The binder covers a long stretch of the chi subunit of DNA polymerase III from a Candidatus Competibacteraceae bacterium, running from the exposed edges of the C-terminal strands, across a charged helix, to a loop flanked by aromatic side chains. It is a 94-residue minibinder whose extended N-terminal region pairs a strand with the target and whose two helices lie over the far end of this surface.

Target sequence: MPDHKENGRALLACRLADKAYRLGHTVYLFTASEPQAMALDDLLWTFRQDSFVPHERYPIASEDGSPVLIGTAPPVEVNAQVLINCTEALPAGFEHYERIVELVDSKTEVLAKSRERFRQYRDQGFAPETHKL

Starting binder: GEVSNDPEAFTSDDPDAFYIFVLGGAEAFANVGREEPYSPAELANNLRQFEIELAKNEAKLRAFRAAGETEAYEKLLAKYRYLRARYEALRRRQ

Here is the predicted structure of the unmutated complex.
């Protein structure tokens, strides 16, 4: 069972993308860097033996695209239903998504930045709901 | 996990803890920390999507070979062989 803390956020992102896909939703996994996007792309192929989550890097090469997209492009540019924020930034264009999912781990600097984003969403009139996993 | 609207619900008390917070309704993700088995219909869909992806990769492998893109070809071939093996294993269980 993979529980390495440094990889835990990436595995959680894969589980979230899989869950959204199983519910019939399209997903954008917003990442901070091309190496992070690459790592998530690779991990989605392998994170669970019986899963298969169709995905590709944004910008798409095909006319139809995949239900899960991974990239560094600002979310305002990407058309999907669920935004999974794998960065520490407030995602530009988040308000156009049906759902925004933020990942938080217990590292002190991640907690502080995540609380800041929570307050920013709340200050803009949104009502974030927290779950401990 | 329980739903909370409090940013202070994120704590460092448990250094291994993960949290999510969700705009637009969190109920669908409440159980994401637990691995839920796929239904028979979901497994059938996974098999179909495997087949589609394998066919796409076969076409790309042919294109890379024709273009002389040896490094890209070998990288994709390794991934393709892995995915092919997973597909065959899953198919035999169904």
């Amino acid at each position: 069972m993979p529980d390495h803390k440094e990889n835990g956020r990436a595995l959680l992102a894969c589980r979230l993308a899989d869950k959204a896909y199983r519910l019939g939703h399209t997903v954008y996994l917003f990442t901070a860097s091309e190496p992070q996007a690459m790592a998530l792309d690779d991990l989605l192929w392998t994170f669970r033996q019986d899963s298969f989550v169709p995905h590709e890097r944004y910008p798409i090469a095909s006319e139809d695209g995949s239900p899960v997209l991974i990239g560094t492009a600002p979310p305002v540019e990407v058309n999907a239903q669920v935004l999974i924020n794998c960065t520490e930034a407030l995602p530009a264009g988040f308000e156009h998504y049906e759902r925004i999912v933020e990942l938080v781990d217990s590292k002190t600097e991640v907690l502080a930045k995540s609380r800041e984003r929570f307050r920013q969403y709340r200050d803009q009139g949104f009502a974030p709901e927290t779950h401990k996993l | 996990g329980e739903v909370s609207n409090d940013p202070e619900a994120f704590t460092s008390d448990d250094p291994d803890a993960f949290y999510i917070f969700v705009l637009g309704g969190a109920e669908a993700f409440a159980n994401v920390g637990r691995e839920e088995p796929y239904s028979p219909a979901e497994l059938a869909n996974n098999l179909r999507q495997f087949e589609i992806e394998l066919a796409k990769n076969e076409a790309k492998l042919r294109a890379f070979r024709a273009a002389g893109e040896t490094e890209a070809y070998e990288k994709l071939l390794a991934k393709y062989r892995y995915l092919r093996a997973r597909y065959e294993a899953l198919r035999r269980r169904q």

All structures and binding outcomes here are computed predictions, not measurements. Each step edits the baseline, the best binder so far, and its edits carry forward only if they improve on it.

## Step 1: Ser4, Phe10, Asn46

In the binder, p.Ser4Ile/p.Phe10Leu/p.Asn46Leu is expected to lower affinity sharply. Ile4 keeps the backbone bonds to target Thr130, but Leu10 no longer reaches target Val104, Leu111, Ser114 or Phe118. Leu46 cannot make the asparagine's hydrogen bond to the backbone of target Asp50, a plausible cost, though not an isolated one.

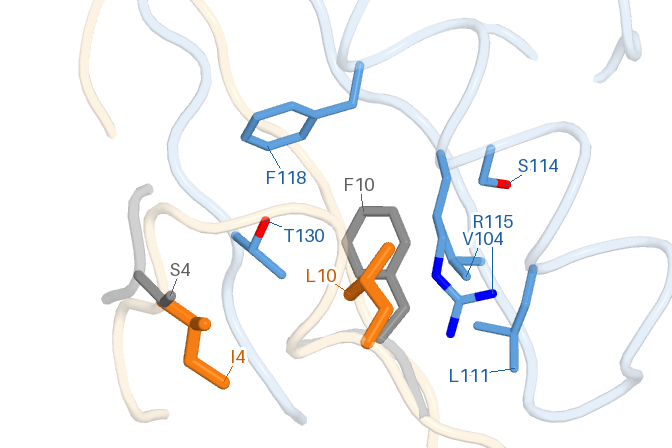
The edits p.Phe10Leu and p.Ser4Ile, old side chains gray and new ones orange, with target residues including Val104, Phe118 and Thr130 in blue. Throughout, dashed lines are the polar contacts of just the one model drawn; the discussion ignores those that don't recur across predictions.

## Step 2: Phe18, Glu35, Glu42

The predicted effect of p.Phe18Met/p.Glu35Val/p.Glu42Tyr on binding is strongly unfavorable. Met18 preserves the old contacts, whereas the salt bridges from binder Glu35 and Glu42 to target Arg48 and Arg22 disappear. Tyr42 gains packing and hydrogen bonds, but these arginines may prefer acidic partners.

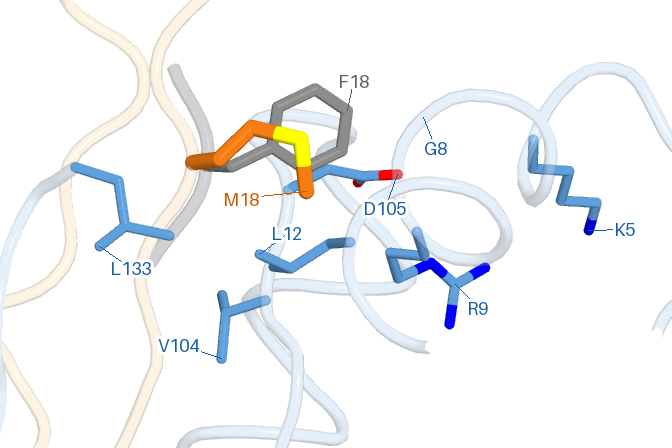
The edit p.Phe18Met beside target Gly8, Arg9 and Leu12.

## Step 3: Glu42, Arg86

Modelled binding after p.Glu42Met/p.Arg86Val moves steeply downward. Binder Arg86 hydrogen-bonds to the backbone of target Trp45, Arg48, Gln49 and Ser51, which a short, nonpolar valine cannot do. Met42 packs against target Tyr21 and Arg22 but gives up the salt bridge. Both polar losses could contribute.

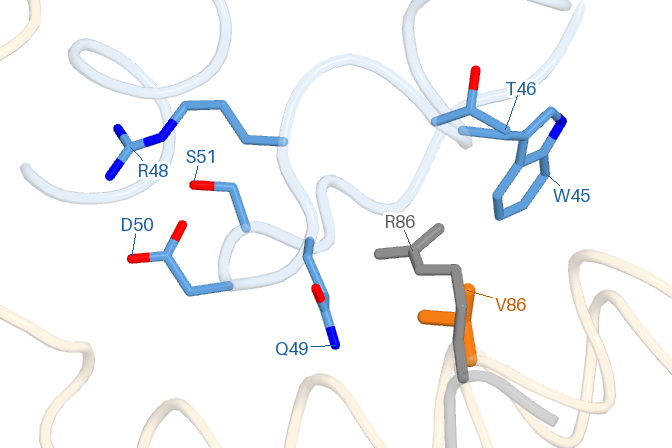
The edit p.Arg86Val facing target Trp45, Arg48, Gln49 and Ser51.

## Step 4: Glu2, Ala30

In the model, p.Glu2Pro/p.Ala30Val does not appreciably alter binding. Binder position 2 only grazes the target either way. Val30 gains packing against target His131 while binder Ala26 loses it, perhaps an even trade.

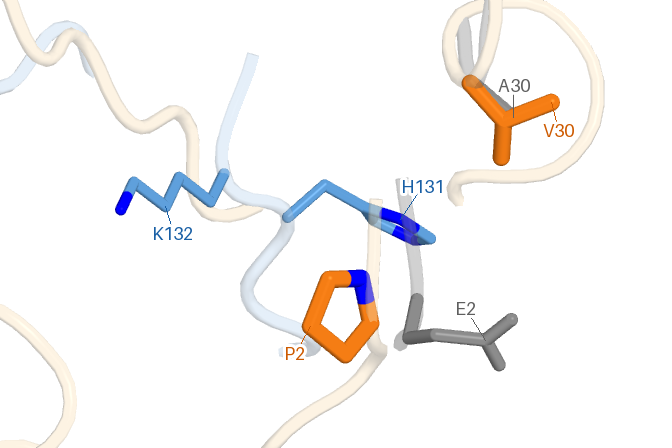
The edits p.Glu2Pro and p.Ala30Val near target His131 and Lys132.

## Step 5: Gly1, Thr11

Next to the baseline, the p.Gly1Met/p.Thr11Asp variant is predicted to bind about equally well. Both loop positions sit at the fringe of the interface, where Met1 merely brushes target His131 and Asp11 comes near target Lys132 without forming a salt bridge.

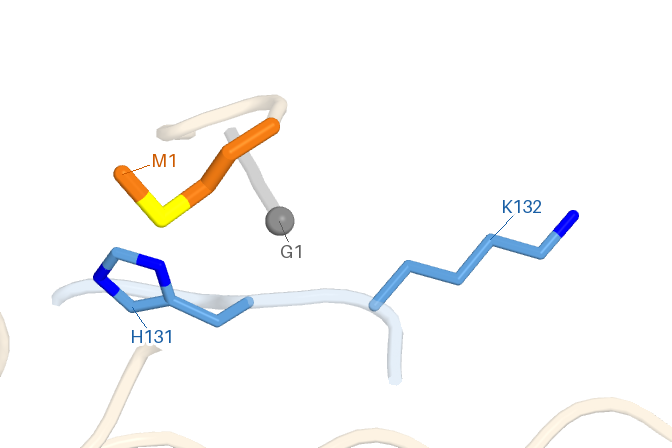
The edit p.Gly1Met near target His131 and Lys132.

## Step 6: Ser4, Phe10, Tyr19

Computed affinity following p.Ser4Thr/p.Phe10Leu/p.Tyr19Phe is essentially unchanged. Thr4 loses the backbone bonds to target Thr130 and Leu10 again packs less widely, while Phe19 keeps the strand pairing with target Val104. Since Leu10 is tolerated here, suspicion for step 1 shifts toward binder Leu46, although Ile4 is not excluded.

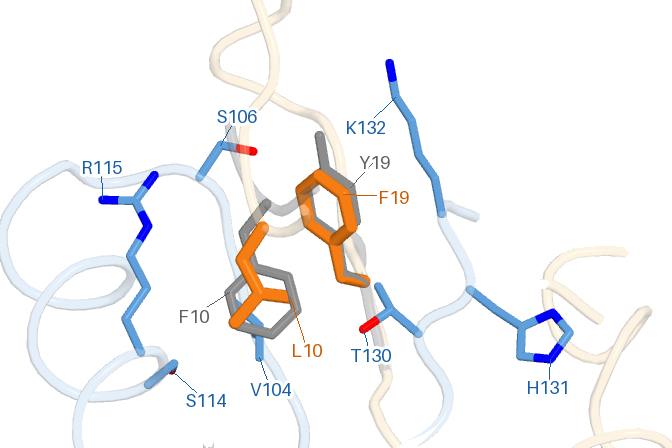
The edits p.Tyr19Phe and p.Phe10Leu with target Val104, Arg115 and Thr130.

## Step 7: Leu23, Phe29, Leu83

The combination p.Leu23Gln/p.Phe29Ala/p.Leu83Gly is expected to weaken affinity greatly. Binder Leu23 lies among target Phe94, Ile100, Tyr121, Phe126 and Pro128; polar glutamine keeps only part of that packing and loses the backbone pairing with Ile100. Ala29 leaves the patch around target Leu16 and Val101, and Gly83 all but releases target Trp45. Lost hydrophobic burial is the likely common thread.

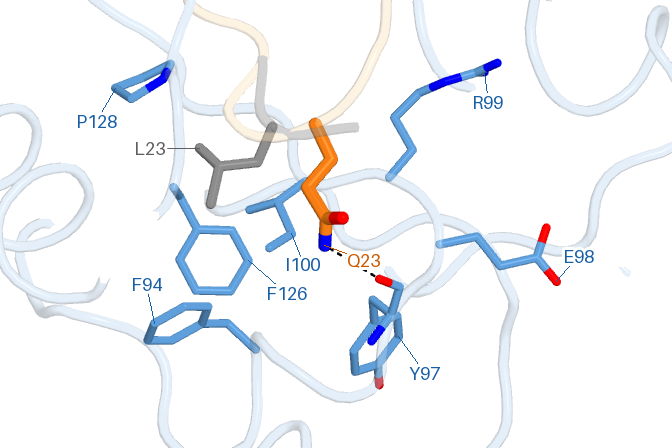
The edit p.Leu23Gln among target Phe94, Tyr97, Ile100 and Phe126.

## Step 8: Pro15, Phe29, Lys79

For p.Pro15Ala/p.Phe29Arg/p.Lys79Arg, the computed effect is unfavorable. Ala15 adds a backbone bond to target Ser106, and Arg79 forms salt bridges with target Asp41 and Asp42. Arg29, however, abandons the phenylalanine's site, where hydrophobic packing beside target Lys19 and Arg99 would suit a positive charge poorly. That loss probably outweighs the gains.

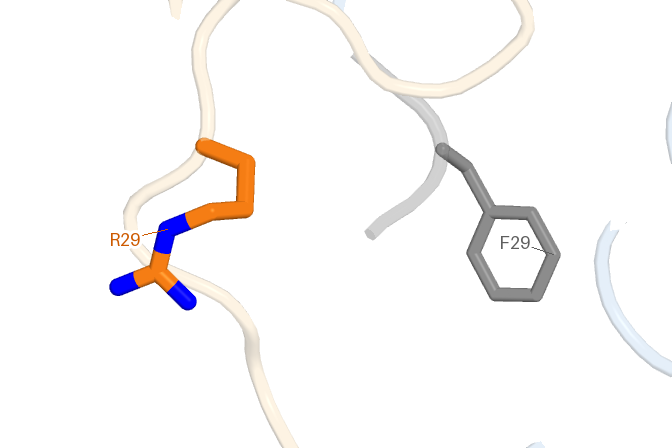
The edit p.Phe29Arg, with the old binder overlaid on the new pose and no target residue close enough to draw.

## Step 9: Phe18, Tyr19

Predicted binding after p.Phe18Leu/p.Tyr19Phe moves neither clearly up nor down. Leu18 lets go of target Gly8, Arg9 and Leu12, yet the backbone bonds to target Leu133 and Val104 survive. Main-chain pairing may matter more here than the exact side chains.

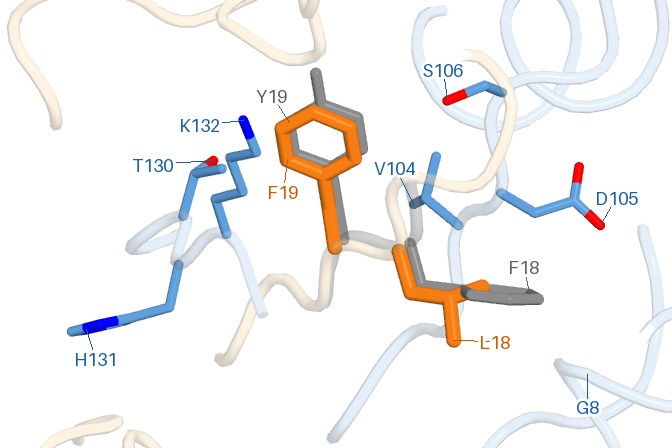
The edits p.Phe18Leu and p.Tyr19Phe near target Val104, Asp105 and Lys132.

## Step 10: Phe10, Ala17, Glu53

In this binder, p.Phe10Tyr/p.Ala17Val/p.Glu53Ala reduces modelled binding. Tyr10 loses target Ser114 and Phe118, Val17 gains target Lys132, and Ala53 still meets target Trp45 and Phe52. The contacts give no clear explanation, since binder position 10 sheds packing without an overall penalty in step 6.

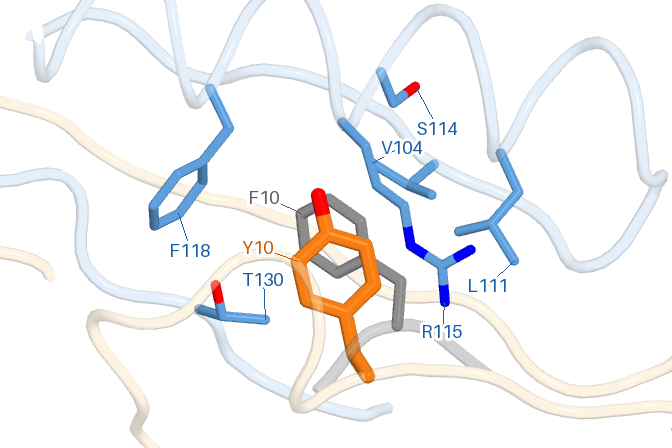
The edit p.Phe10Tyr among target Val104, Leu111, Arg115 and Phe118.

## Step 11: Val3, Asp16, Tyr38

The p.Val3Thr/p.Asp16Phe/p.Tyr38Val variant is predicted to bind far worse than the baseline. Binder Tyr38 hydrogen-bonds to target Asp18 and rests against target Arg22, Arg48, Asp50 and Ser51; valine reaches only Asp50. This looks like the main loss, although Thr3 also disengages, while Phe16 picks up target Pro2.

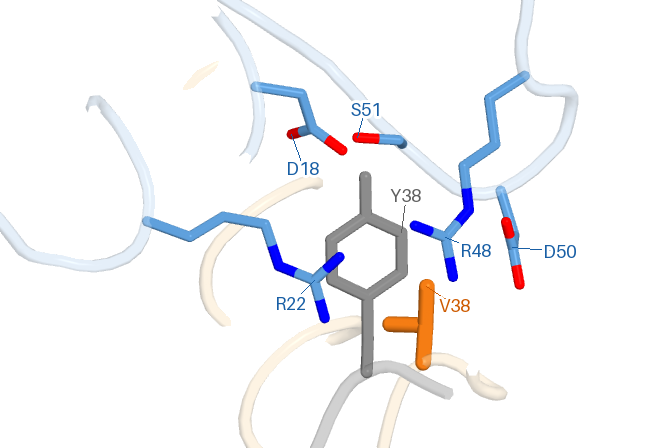
The edit p.Tyr38Val with target Asp18, Arg22, Arg48 and Asp50.

## Step 12: Glu2, Leu23, Ala28

Computed affinity following p.Glu2Pro/p.Leu23Ile/p.Ala28Pro turns out higher, and this becomes the baseline. Ile23 keeps the backbone bond to target Ile100 and the hydrophobic cluster apart from target Phe94, while both prolines stay peripheral. The contacts do not explain the gain. A beta-branched residue may steady the strand, or Pro28 may stiffen its loop.

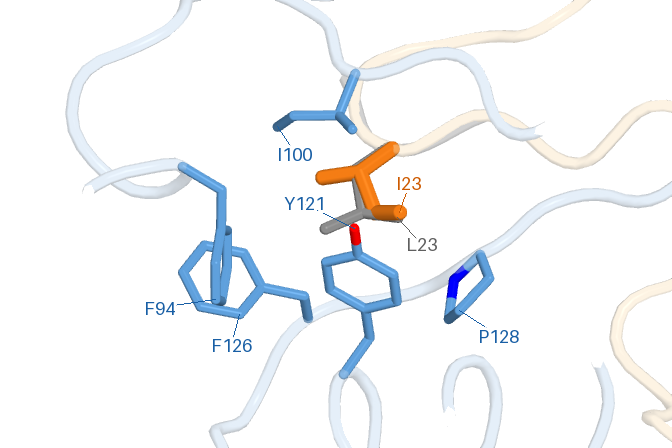
The edit p.Leu23Ile among target Ile100, Tyr121, Phe126 and Pro128.

## Step 13: Phe10, Phe21, Ala30

Adding p.Phe10Met/p.Phe21Leu/p.Ala30Val is expected to raise affinity, so all three edits join the baseline. Met10 retains much of the old packing. Leu21 touches less than phenylalanine does but keeps target Phe118, Tyr121 and the backbone pairing with target Glu102. Val30 adds a backbone bond to target His131, which binder Tyr19 and Ile20 now also lean against. Smaller side chains may let the strand settle better, but no edit can be credited alone.

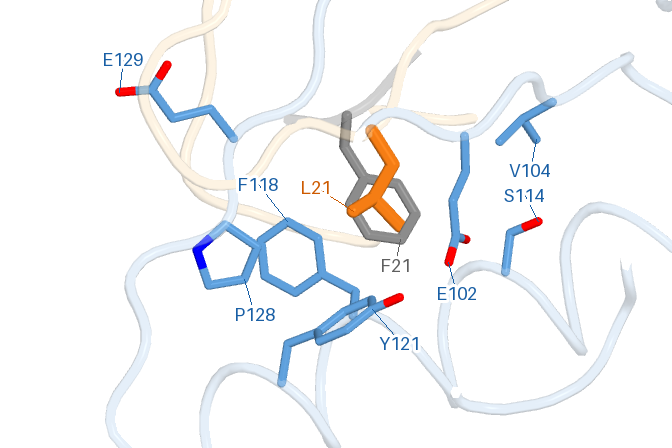
The edit p.Phe21Leu beside target Glu102, Phe118 and Tyr121.

## Step 14: Asp14, Pro28, Glu53

The predicted effect of p.Asp14Arg/p.Pro28Asp/p.Glu53Asp is roughly neutral. Arg14 replaces a salt bridge to target Lys132 with a close like charge, while Asp28 gains a bridge to target Arg99. The shorter Asp53 loses target Trp45. Gains and losses may cancel.

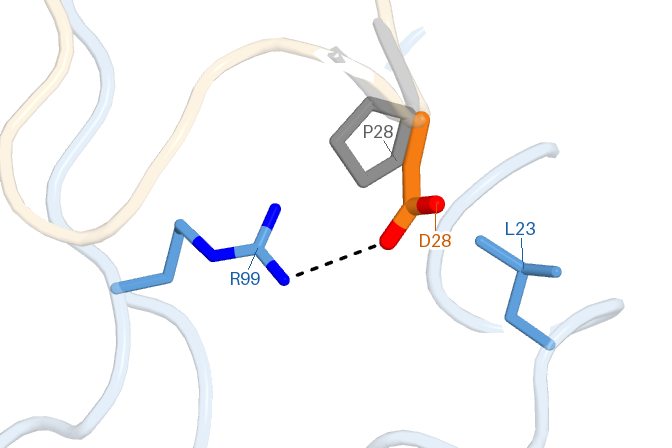
The edit p.Pro28Asp beside target Leu23 and Arg99.

## Step 15: Leu21, Tyr38

Modelled binding after p.Leu21Glu/p.Tyr38Ala falls far below the baseline. Glu21 leaves target Phe118 and Tyr121 for a salt bridge with target Arg99, and its backbone partner switches from target Glu102 to Glu129. The strand appears to shift, perhaps to avoid burying a charge. Ala38 also loses the bond to target Asp18 and most of the tyrosine's packing.

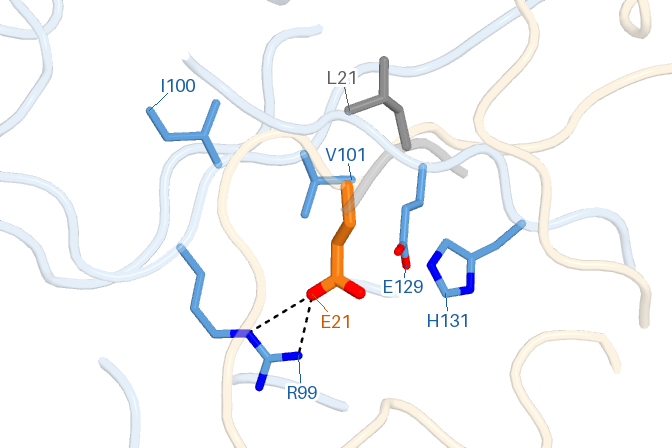
The edit p.Leu21Glu near target Arg99, Glu129 and His131, with the old binder overlaid on the new pose.

## Step 16: Glu53, Leu83

In this binder, p.Glu53Phe/p.Leu83Val boosts predicted binding, and both edits carry forward. The partners stay the same: Phe53 lies against target Trp45 and Phe52, and Val83 against Trp45. An aromatic ring probably suits that surface better than a carboxylate, though the valine may contribute too.

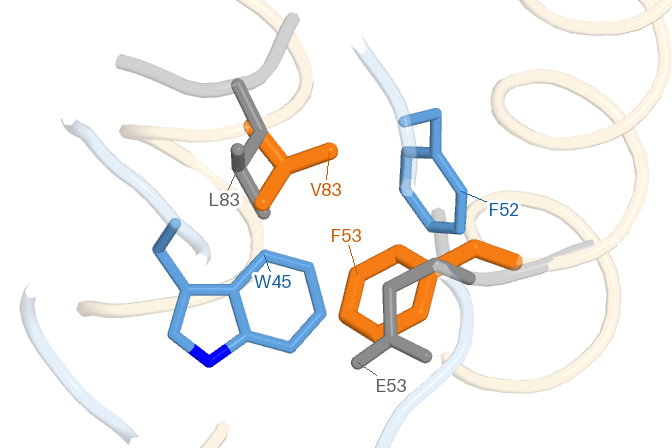
The edits p.Glu53Phe and p.Leu83Val against target Trp45 and Phe52.

## Step 17: Tyr38, Arg86

Next to the baseline, the p.Tyr38Leu/p.Arg86Met variant is expected to bind much worse. Leu38 preserves most of the packing but has no hydroxyl for target Asp18, and Met86 makes none of the arginine's bonds to the target backbone. Nonpolar bulk seems a poor substitute for hydrogen bonding at one or both sites.

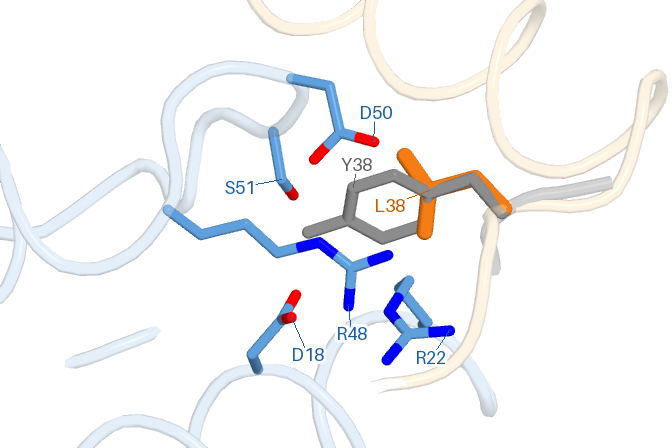
The edit p.Tyr38Leu with target Asp18, Arg22, Arg48 and Ser51.

## Step 18: Glu36, Phe53

Computed affinity following p.Glu36Trp/p.Phe53Met turns out much lower. Met53 keeps target Trp45 but loses target Phe52, as does binder Gln49, which fits a preference for a ring at position 53. Trp36 bonds to target Arg22 and Arg48 through its backbone, so any cost of its bulk is not evident from its contacts.

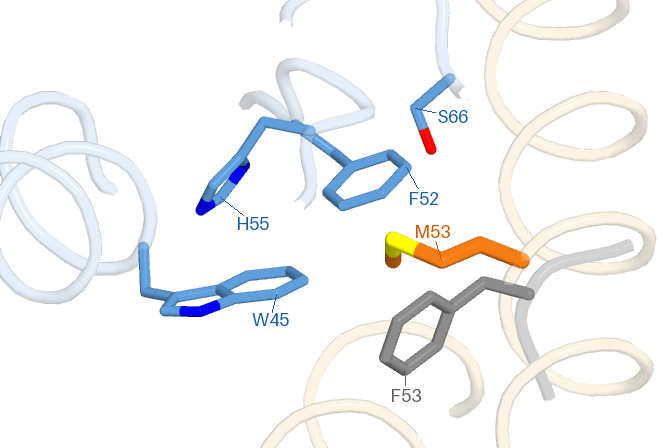
The edit p.Phe53Met near target Trp45 and Phe52, with the old binder overlaid on the new pose.

## The resulting design

The best design is that of step 16, predicted to bind far better than the start. It carries p.Glu2Pro/p.Phe10Met/p.Phe21Leu/p.Leu23Ile/p.Ala28Pro/p.Ala30Val/p.Glu53Phe/p.Leu83Val.

Final binder: GPVSNDPEAMTSDDPDAFYILVIGGAEPFVNVGREEPYSPAELANNLRQFEIFLAKNEAKLRAFRAAGETEAYEKLLAKYRYVRARYEALRRRQ

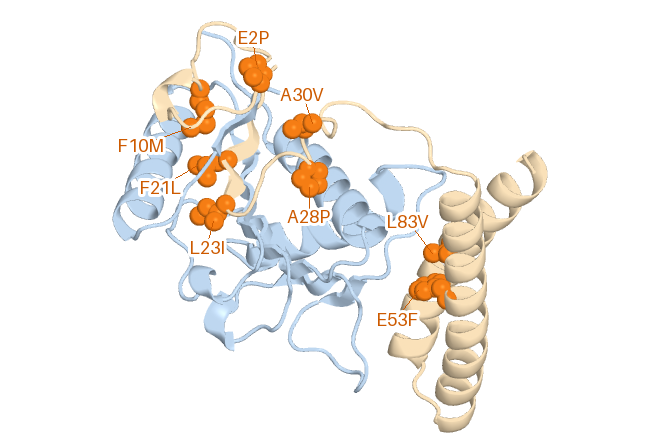
The final complex, target pale blue and binder pale orange, with side chains that differ from the start as orange spheres.

The predictions favor a binder whose residues 18 to 23 pair with the target backbone, with moderate hydrophobic side chains, Leu21 and Ile23, facing target Phe118, Tyr121 and Ile100. They also favor phenylalanine at binder position 29, against target Leu16 and Val101, and at position 53, against target Trp45 and Phe52. The polar surface is best served by binder Tyr38 bonding to target Asp18, binder Glu42 pairing with target Arg22, and binder Asn46 and Arg86 bonding to the backbone around target Asp50.

Binder positions 1, 2 and 11 appear permissive, and position 10 accepts leucine or methionine. Because the edits come in groups, these assignments remain inferences. On that footing, the predictions argue against polar or charged residues at binder positions 21, 23 and 29, against replacing Tyr38 with an aliphatic residue, and against nonpolar replacements for Asn46 or Arg86.